Designing a minibinder against an HPt domain

The binder covers a mostly helical surface, part acidic and part hydrophobic, on an HPt domain-containing protein from Alphaproteobacteria. The target sequence may be just one domain of that protein.

Target: MHEEVGDEALGEVLELFTSEVDEGLARLAQASSPKAIAAEFHFLKGAALNLGLDEVARLCAQGETGALAGRPSEAERLAITEMFPACCAELRAQWRTRLGQR

The starting design is a 93-residue minibinder that meets this surface mainly with its strands.

Starting design: PTVTVSITKNDDGEYEATINIDGEELTFTDDVRAKKSPKTGNILYIKERYDPDTGLPLIPMSVLYDPKEKTYVAMIRRDDEPIEAYNAEPENQ

The two are predicted to dock like this:
């Protein structure tokens, strides 16, 4: 039966994405140049979109755009630093239920 | 559905990936990141496809590869729909 993705595989994907998110947020917090800030927002945007976290992705895009314009802001970083890990934890808790385990 | 995955490395060392879901081919290139799980040795390939005009992804995709079983799990998201996850096989082994 190849129609259902197993809980272990889904859990592993989420664990790896969570690790990527935590590392990206740490790099963003330490980034000091607009170029570095934009690069980390770009990375975090891709992770958020892969996880279906549209509001987080929108904030990352906003932060990326601002940094590329030479006007980085702390507002987007502070917001996603709280939102992104909380959303990831919620996904990990609810993943089995959302995919219709039967 | 019948789902296959092909991941190839081009001459520049960049990964290219194609996910085929019942004949629908989703191809993406550039900025492929690979992350190896220290626990399992499985490899997560993260592909970011962005609309070049908006900077937003058209179809977010990721693929988990099990090198021992030589099987894939493909995850994609279409617009505002839930994340789709599929067990997949190699396209040409």
């Amino acid at each position: 039966m190849h129609e259902e993705v197993g809980d272990e595989a889904l859990g592993e994907v989420l664990e790896l994405f969570t690790s990527e998110v935590d590392e990206g947020l740490a790099r963003l917090a330490q980034a000091s140049s607009p170029k570095a800030i934009a690069a980390e927002f770009h990375f975090l945007k891709g992770a958020a979109l892969n996880l279906g976290l549209d509001e987080v992705a929108r904030l990352c895009a906003q932060g990326e755009t601002g940094a590329l314009a030479g006007r980085p802001s702390e507002a987007e970083r502070l917001a996603i630093t709280e939102m992104f890990p909380a959303c990831c934890a919620e996904l990990r808790a609810q993943w089995r239920t959302r995919l219709g385990q039967r | 559905p019948t789902v296959t995955v092909s991941i190839t490395k081009n001459d520049d060392g960049e990964y290219e990936a194609t996910i085929n879901i019942d004949g629908e081919e989703l191809t993406f290139t550039d900025d492929v990141r690979a992350k190896k799980s220290p626990k399992t040795g499985n490899i997560l390939y993260i592909k970011e496809r962005y609309d070049p005009d908006t900077g937003l992804p058209l179809i977010p995709m990721s693929v988990l590869y099990d090198p021992k079983e030589k099987t894939y799990v493909a995850m994609i998201r279409r617009d505002d729909e839930p994340i789709e996850a599929y067990n997949a096989e190699p396209e040409n082994q």

All structures and outcomes here are computed rather than measured, so the predicted effects on binding may be mistaken. Each candidate edits the current lead, initially the starting design, and is compared with it. Edits always refer to the binder and carry forward only when a candidate becomes the lead.

1. Q: M75L changes a strand methionine resting on target Val13, while R49K and L56E change residues with no steady target contact. How does the candidate fare? A: It ranks better and becomes the current lead. Leu75 still meets target Val13, Lys49 grazes target His42, and Glu56 stays free. Binder Tyr50 trades target His42 for Gly46 and a hydrogen bond to Asn50. Leucine may fit the hydrophobic patch more neatly, but no single edit can be credited.

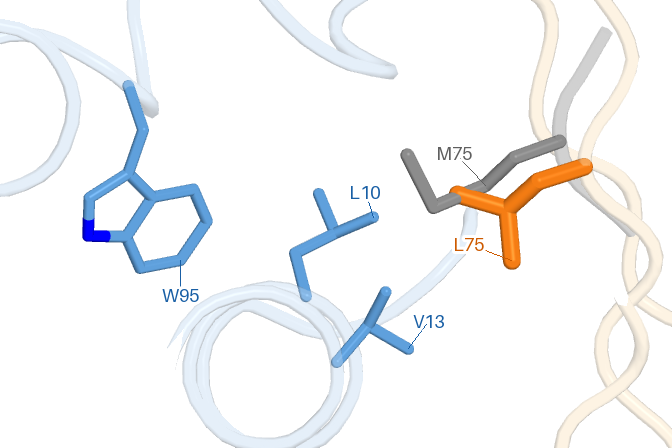
M75L is shown beside target Leu10, Val13 and Trp95, with the old side chain gray, the new one orange and target residues blue. Throughout, dashed lines are the polar contacts of just the one model drawn; some don't hold up in repeat predictions, and the text doesn't count them.

2. Q: R33I and K35Q replace strand residues that form salt bridges with target Glu20 and, for Lys35, Glu23. N87V replaces a hydrogen bond donor to the backbone of target Glu4. What happens? A: The candidate ranks far worse, with no reliable placement on the target. Losing positive charges beside an acidic helix and losing the backbone bond could both contribute.

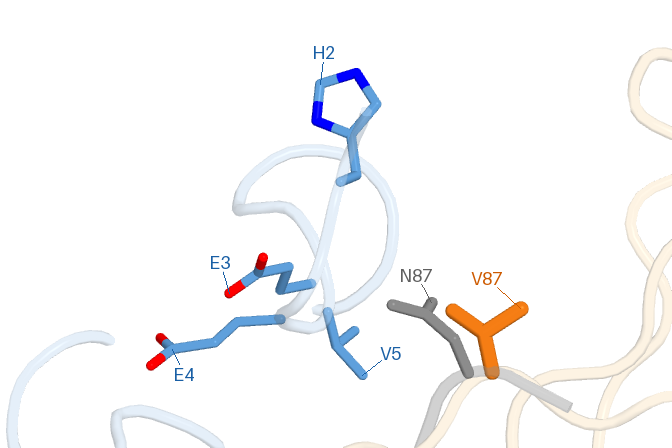
N87V is overlaid on the earlier pose near target His2, Glu3, Glu4 and Val5.

3. Q: S37D changes a strand serine hydrogen-bonded to target Glu12, and L64H a strand leucine lying against target Ala9 and Val13. Where does this pair rank? A: Far worse, and the modelled arrangement is uncertain. Aspartate probably repels Glu12, while histidine may be too polar for the leucine's site.

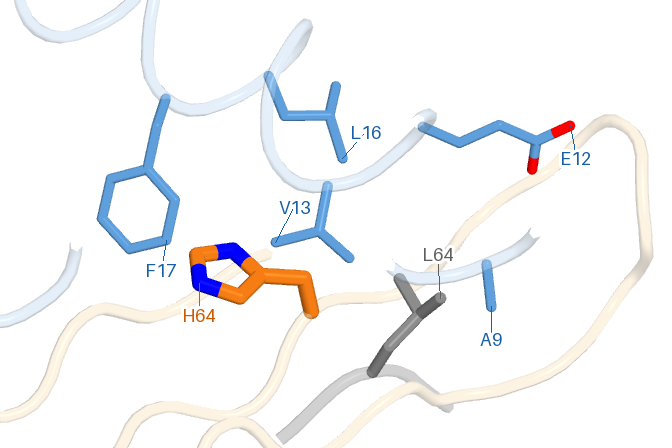
L64H appears among target Ala9, Glu12, Val13, Leu16 and Phe17.

4. Q: On the binder's strands, Arg33 meets target Glu20 and Phe43, Pro60 touches target Leu49 and Asn50, and Arg77 pairs with target Asp54. What do R33T, P60S and R77L do? A: Together they rank far worse. The binder shifts, Thr33 and Leu77 make only glancing contacts, and Ser60 retains target Asn50. Both arginine salt bridges vanish, as does the one from binder Lys35 to target Glu20, which plausibly explains the drop.

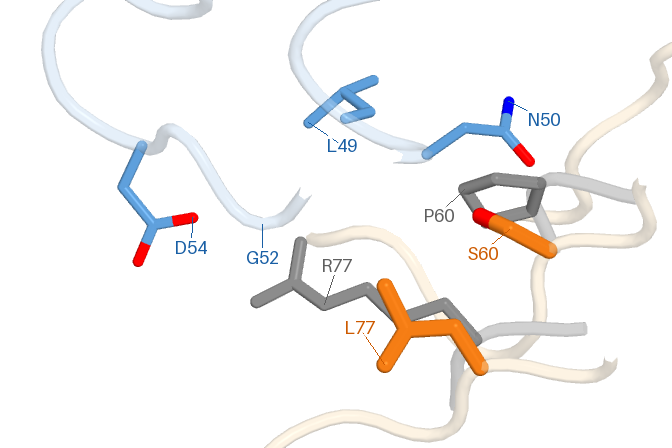
R77L and P60S are shown with target Leu49, Asn50, Gly52 and Asp54.

5. Q: Binder Thr40 sits in a loop, touching and hydrogen-bonding to target Glu12. What is the effect of T40H alone? A: This edit ranks far worse and leaves no dependable model of the complex. Threonine's short side chain likely sets its hydroxyl against the carboxylate in a way the bulkier ring cannot copy.

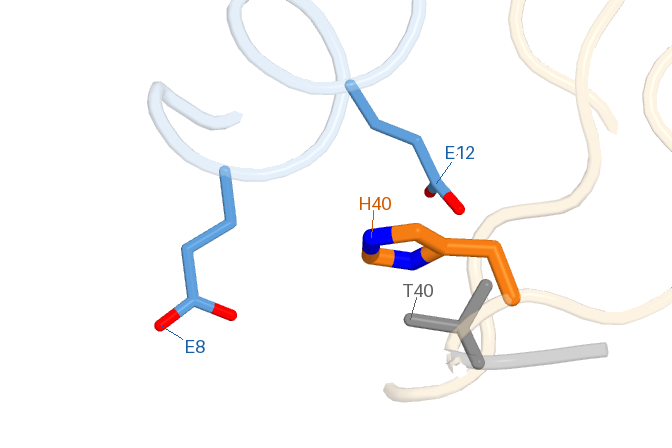
T40H is laid onto the earlier pose beside target Glu8 and Glu12.

6. Q: Binder Thr40 and the nearby strand residue Asn42 both hydrogen-bond to target Glu12. How do T40R and N42R compare with the current lead? A: They rank far worse, and the binder's position is unresolved. Although arginine complements the target's charge, two long side chains probably cannot reproduce the close-range hydrogen bonds.

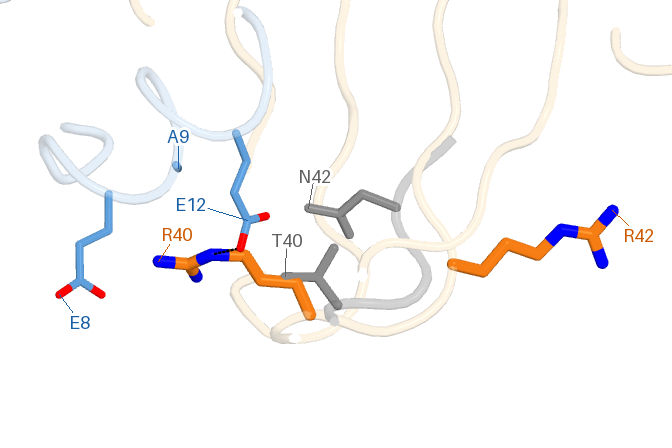
T40R and N42R are drawn with target Glu8, Ala9 and Glu12.

7. Q: Binder Arg33 pairs with target Glu20 and leans on Phe43, but also lies near the target's positive Arg27. What comes of reversing its charge with R33E? A: The reversal ranks far worse, yielding no convincing complex. Repulsion from target Glu20 likely outweighs any attraction to Arg27.

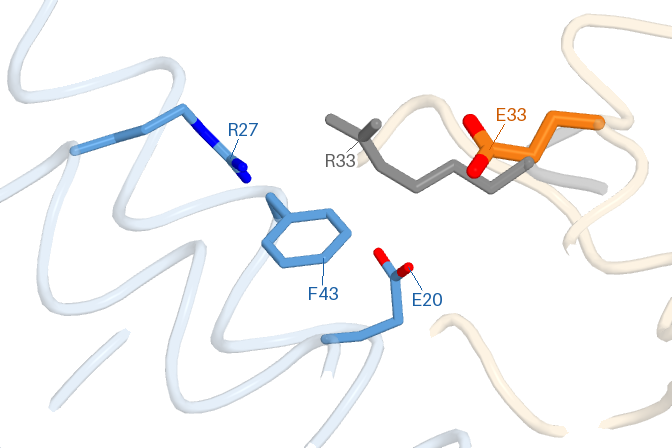
R33E is superimposed on the earlier pose with target Glu20, Arg27 and Phe43.

8. Q: Y50N replaces a strand tyrosine that covers target Gly46 and hydrogen-bonds to target Asn50. How does it rank? A: It ranks worse. The binder's new asparagine makes no lasting contact. Glycine leaves room on a helix surface for a broad ring, and asparagine is probably too short to fill it.

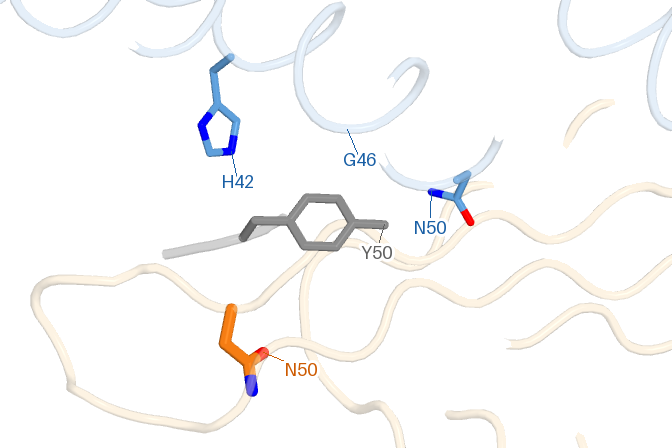
Y50N is shown near target His42, Gly46 and Asn50.

9. Q: Binder Pro60 lies in a strand against target Leu49 and Asn50. What follows from P60A? A: The candidate ranks far better and becomes the current lead. Ala60 still touches target Asn50. Binder Glu48 takes over the contact with target Gly46 and the hydrogen bond to Asn50, while binder Tyr50 returns to target His42. Proline constrains the backbone and lacks an amide hydrogen, so alanine may let the sheet settle more comfortably.

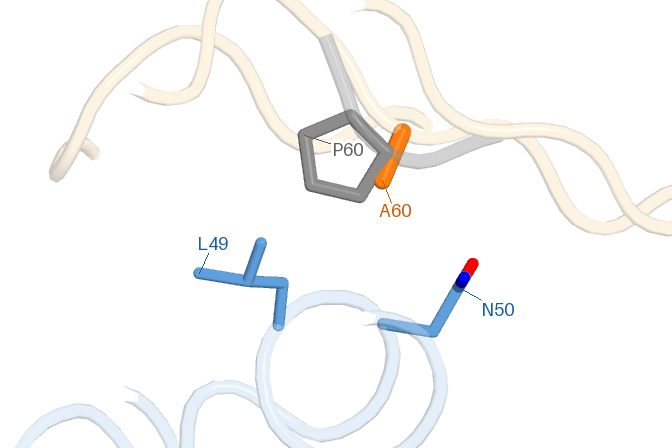
P60A appears beside target Leu49 and Asn50.

10. Q: K35I replaces the lysine paired with target Glu20 and Glu23, P57V a loop proline on target Leu49, and M61R a strand methionine brushing target Asn50. What is the result? A: This combination ranks far worse. Val57 and Arg61 keep similar contacts, while Ile35 touches Glu20 but cannot form salt bridges. Binder Ser62 also loses a hydrogen bond to target Asn50. The missing lysine charge is a likely cause, though it is not isolated.

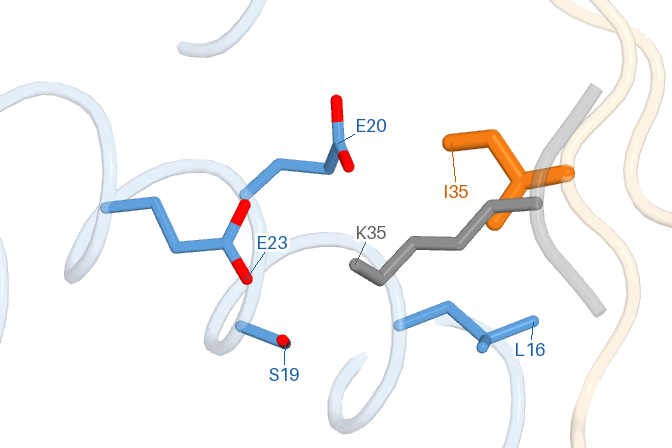
K35I is drawn with target Leu16, Ser19, Glu20 and Glu23.

11. Q: L64V shortens the leucine on target Ala9, Glu12 and Val13, A85F enlarges a strand alanine on target Val5, and E84Q changes a residue without steady contact. How does this set fare? A: It ranks far worse. Val64 reaches only target Ala9, and Phe85 meets target Leu10 instead of Val5. The added bulk apparently fails to make up for the lost packing.

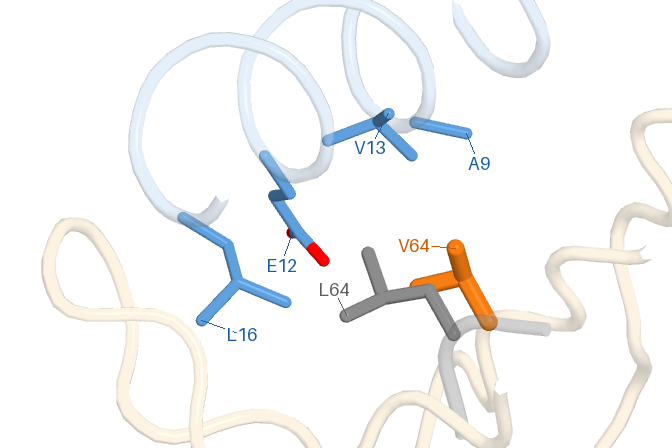
L64V is shown with target Ala9, Glu12, Val13 and Leu16.

12. Q: E48H changes the strand glutamate at target Gly46 and Asn50, and Y50K the tyrosine on target His42, Lys45 and Leu49. P1E alters the terminus, which has no steady contact. Where does the candidate land? A: It ranks far worse than the current lead. His48 meets target His42 and Gly46 but lacks the bond to Asn50, and Lys50 only skims His42. Losing that bond and the ring's broad contact probably both matter.

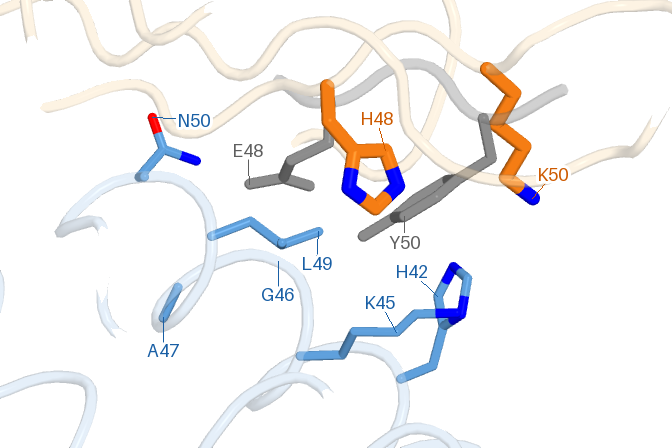
E48H and Y50K appear near target His42, Lys45, Gly46, Leu49 and Asn50.

13. Q: P1S and D80L change loop residues, neither in steady contact with the target. What do they do to the ranking? A: The pair ranks better, giving a new current lead. Ser1 remains free, and Leu80 lightly brushes target Leu49 and Asp54. Binder Lys35 and Ile46 gain contacts with target Ser19 and Glu20, respectively, while binder Ser62 loses its bond to target Asn50. Removing a negative charge near Asp54 may help, but the contacts do not clearly explain the gain.

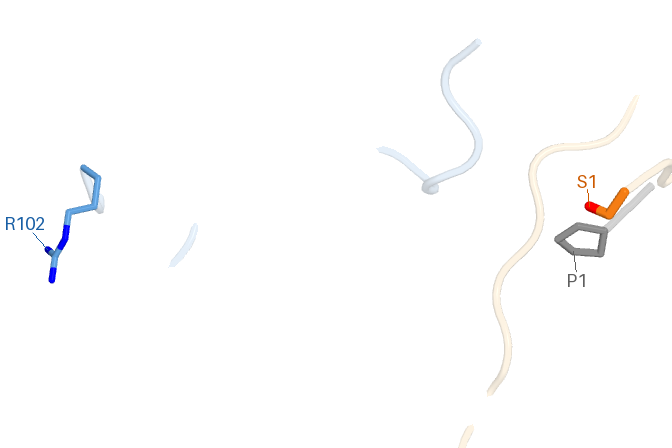
P1S is shown with target Arg102.

14. Q: L75R replaces the leucine on target Leu10 and Val13, A60P restores proline where alanine grazes target Asn50, and D30G alters a loop residue with no steady contact. What is the outcome? A: The candidate ranks far worse and cannot be placed reliably. A charge in the hydrophobic patch is probably costly, and proline undoes an edit that helps on its own.

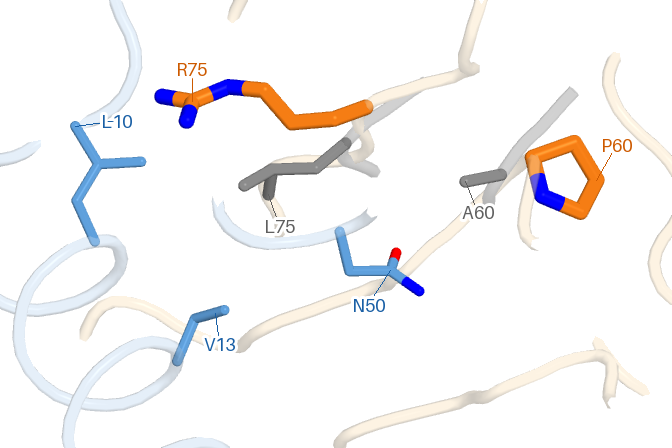
L75R and A60P are overlaid on the earlier pose near target Leu10, Val13 and Asn50.

15. Q: Binder Arg77 forms a salt bridge with target Asp54 and a hydrogen bond to the backbone of target Leu49. How does R77A rank? A: Far worse. Alanine makes only faint contact with target Leu49 and Asn50, and binder Arg33 loses its bridge to target Glu20, although binder Ser62 regains its hydrogen bond. Arginine's reach and charge seem to secure this edge of the interface.

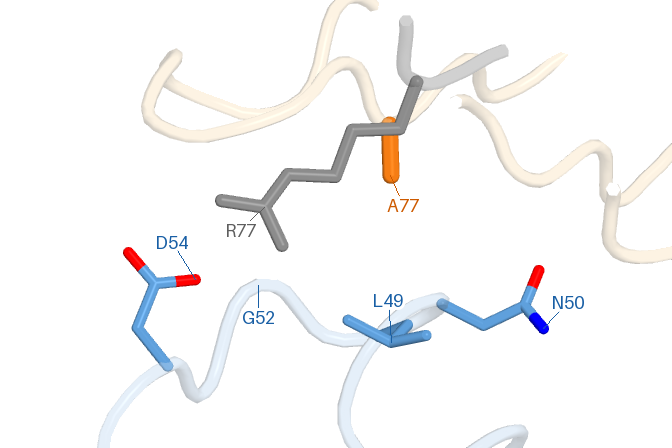
R77A is drawn beside target Leu49, Asn50, Gly52 and Asp54.

16. Q: S37N changes the serine bonded to target Glu12, Y50R the tyrosine on target His42, Lys45 and Leu49, and I83G a loop isoleucine on target Leu51. What happens? A: These edits rank far worse, and no clear binding arrangement emerges. Crowding at Glu12, a positive charge near Lys45 and lost hydrophobic packing are all possible causes.

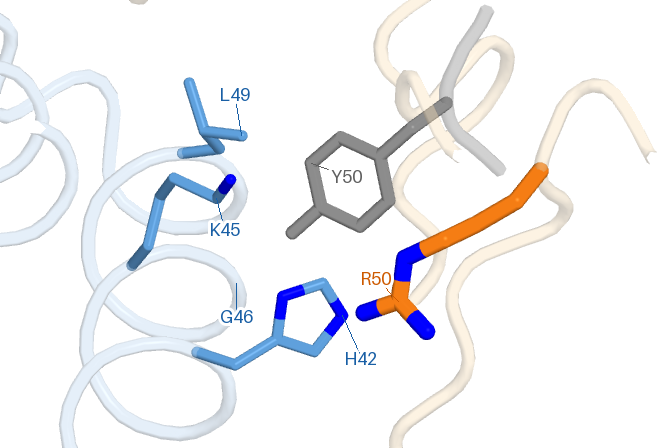
Y50R appears with target His42, Lys45, Gly46 and Leu49.

17. Q: R33A removes the arginine at target Glu20 and Phe43, Y50R again replaces the ring on target His42, Lys45 and Leu49, and L64F enlarges the leucine on target Ala9, Glu12 and Val13. How do they fare? A: The resulting design ranks far worse, with its docking left in doubt. Phenylalanine may crowd the helix, but the loss of the salt bridge or the tyrosine could suffice.

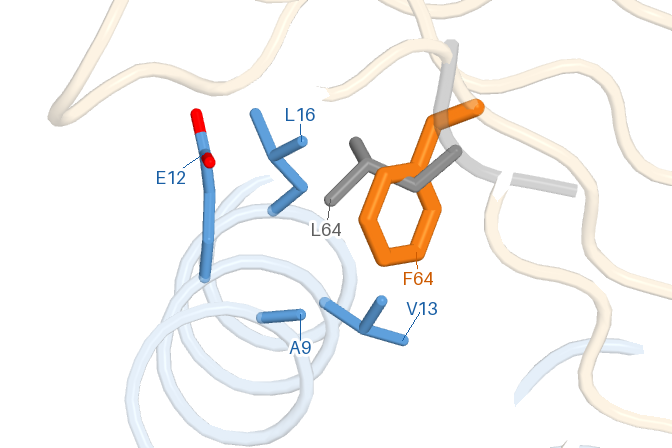
L64F is laid onto the earlier pose among target Ala9, Glu12, Val13 and Leu16.

18. Q: Y50I puts a branched hydrophobic side chain where tyrosine spans target His42, Lys45 and Leu49. What is its effect? A: Isoleucine ranks far worse. It keeps only Leu49, and small contact gains at binder Glu48, Ser62 and Arg77 do not compensate. As with asparagine, the likely shortfall is the ring's reach and flat shape, which hydrophobicity alone cannot supply.

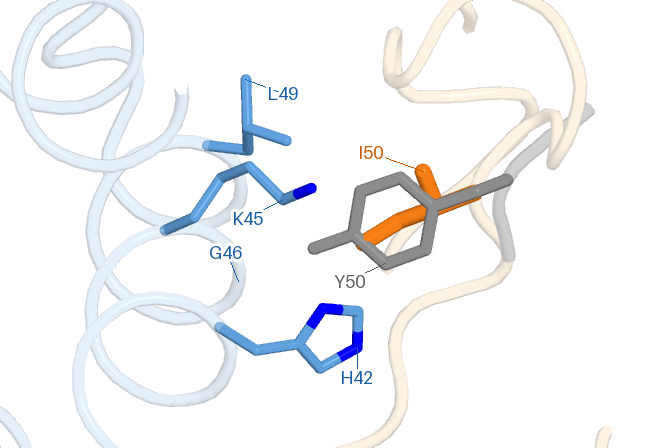
Y50I is shown beside target His42, Lys45, Gly46 and Leu49.

19. Q: L44K replaces a strand leucine on target Val13, Leu16 and Phe17, and L64R the leucine on target Ala9, Glu12 and Val13. Where does this candidate rank? A: It ranks far worse, without a trustworthy placement. Despite the glutamates nearby, these positions face largely nonpolar surface, where burying charges is probably costly.

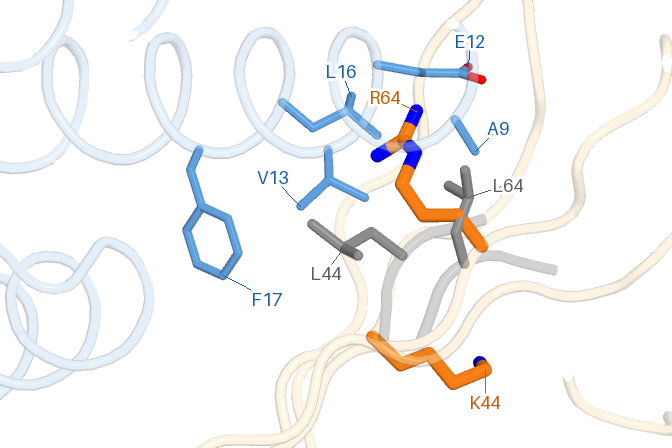
L64R and L44K are superimposed on the earlier pose with target Ala9, Glu12, Val13, Leu16 and Phe17.

The best design overall is candidate 13, which carries P1S, R49K, L56E, P60A, M75L and D80L. It ranks far better than the starting design, and its interface is predicted with confidence.

Final design: STVTVSITKNDDGEYEATINIDGEELTFTDDVRAKKSPKTGNILYIKEKYDPDTGEPLIAMSVLYDPKEKTYVALIRRDLEPIEAYNAEPENQ

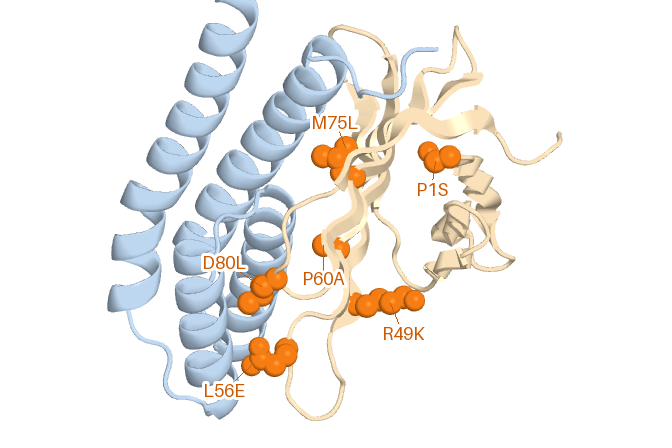
The whole final complex shows the target in pale blue and the binder in pale orange, with side chains that differ from the start as orange spheres.

The predictions favor a hydrophobic center, with binder Leu44, Ile46, Leu64 and Leu75 covering target Ala9, Leu10, Val13, Leu16 and Phe17. Candidates that add charge there or resize Leu64 rank far worse, though each carries several edits.

Around that center, the favored polar groups match the target in reach as well as chemistry. Short hydrogen bond donors at binder positions 37, 40 and 42 surround target Glu12. Binder Arg33 and Lys35 supply positive charge to the helix bearing target Glu20 and Glu23, binder Arg77 pairs with target Asp54, and binder Asn87 bonds to the backbone near the target's N-terminus.

Single edits give the clearest guidance: the predictions favor arginine at binder positions 33 and 77, threonine at 40, tyrosine at 50 and alanine over proline at 60. They disfavor an acid facing target Glu20, bulky replacements around target Glu12, a shortened partner for target Asp54 and loss of the aromatic ring at binder position 50.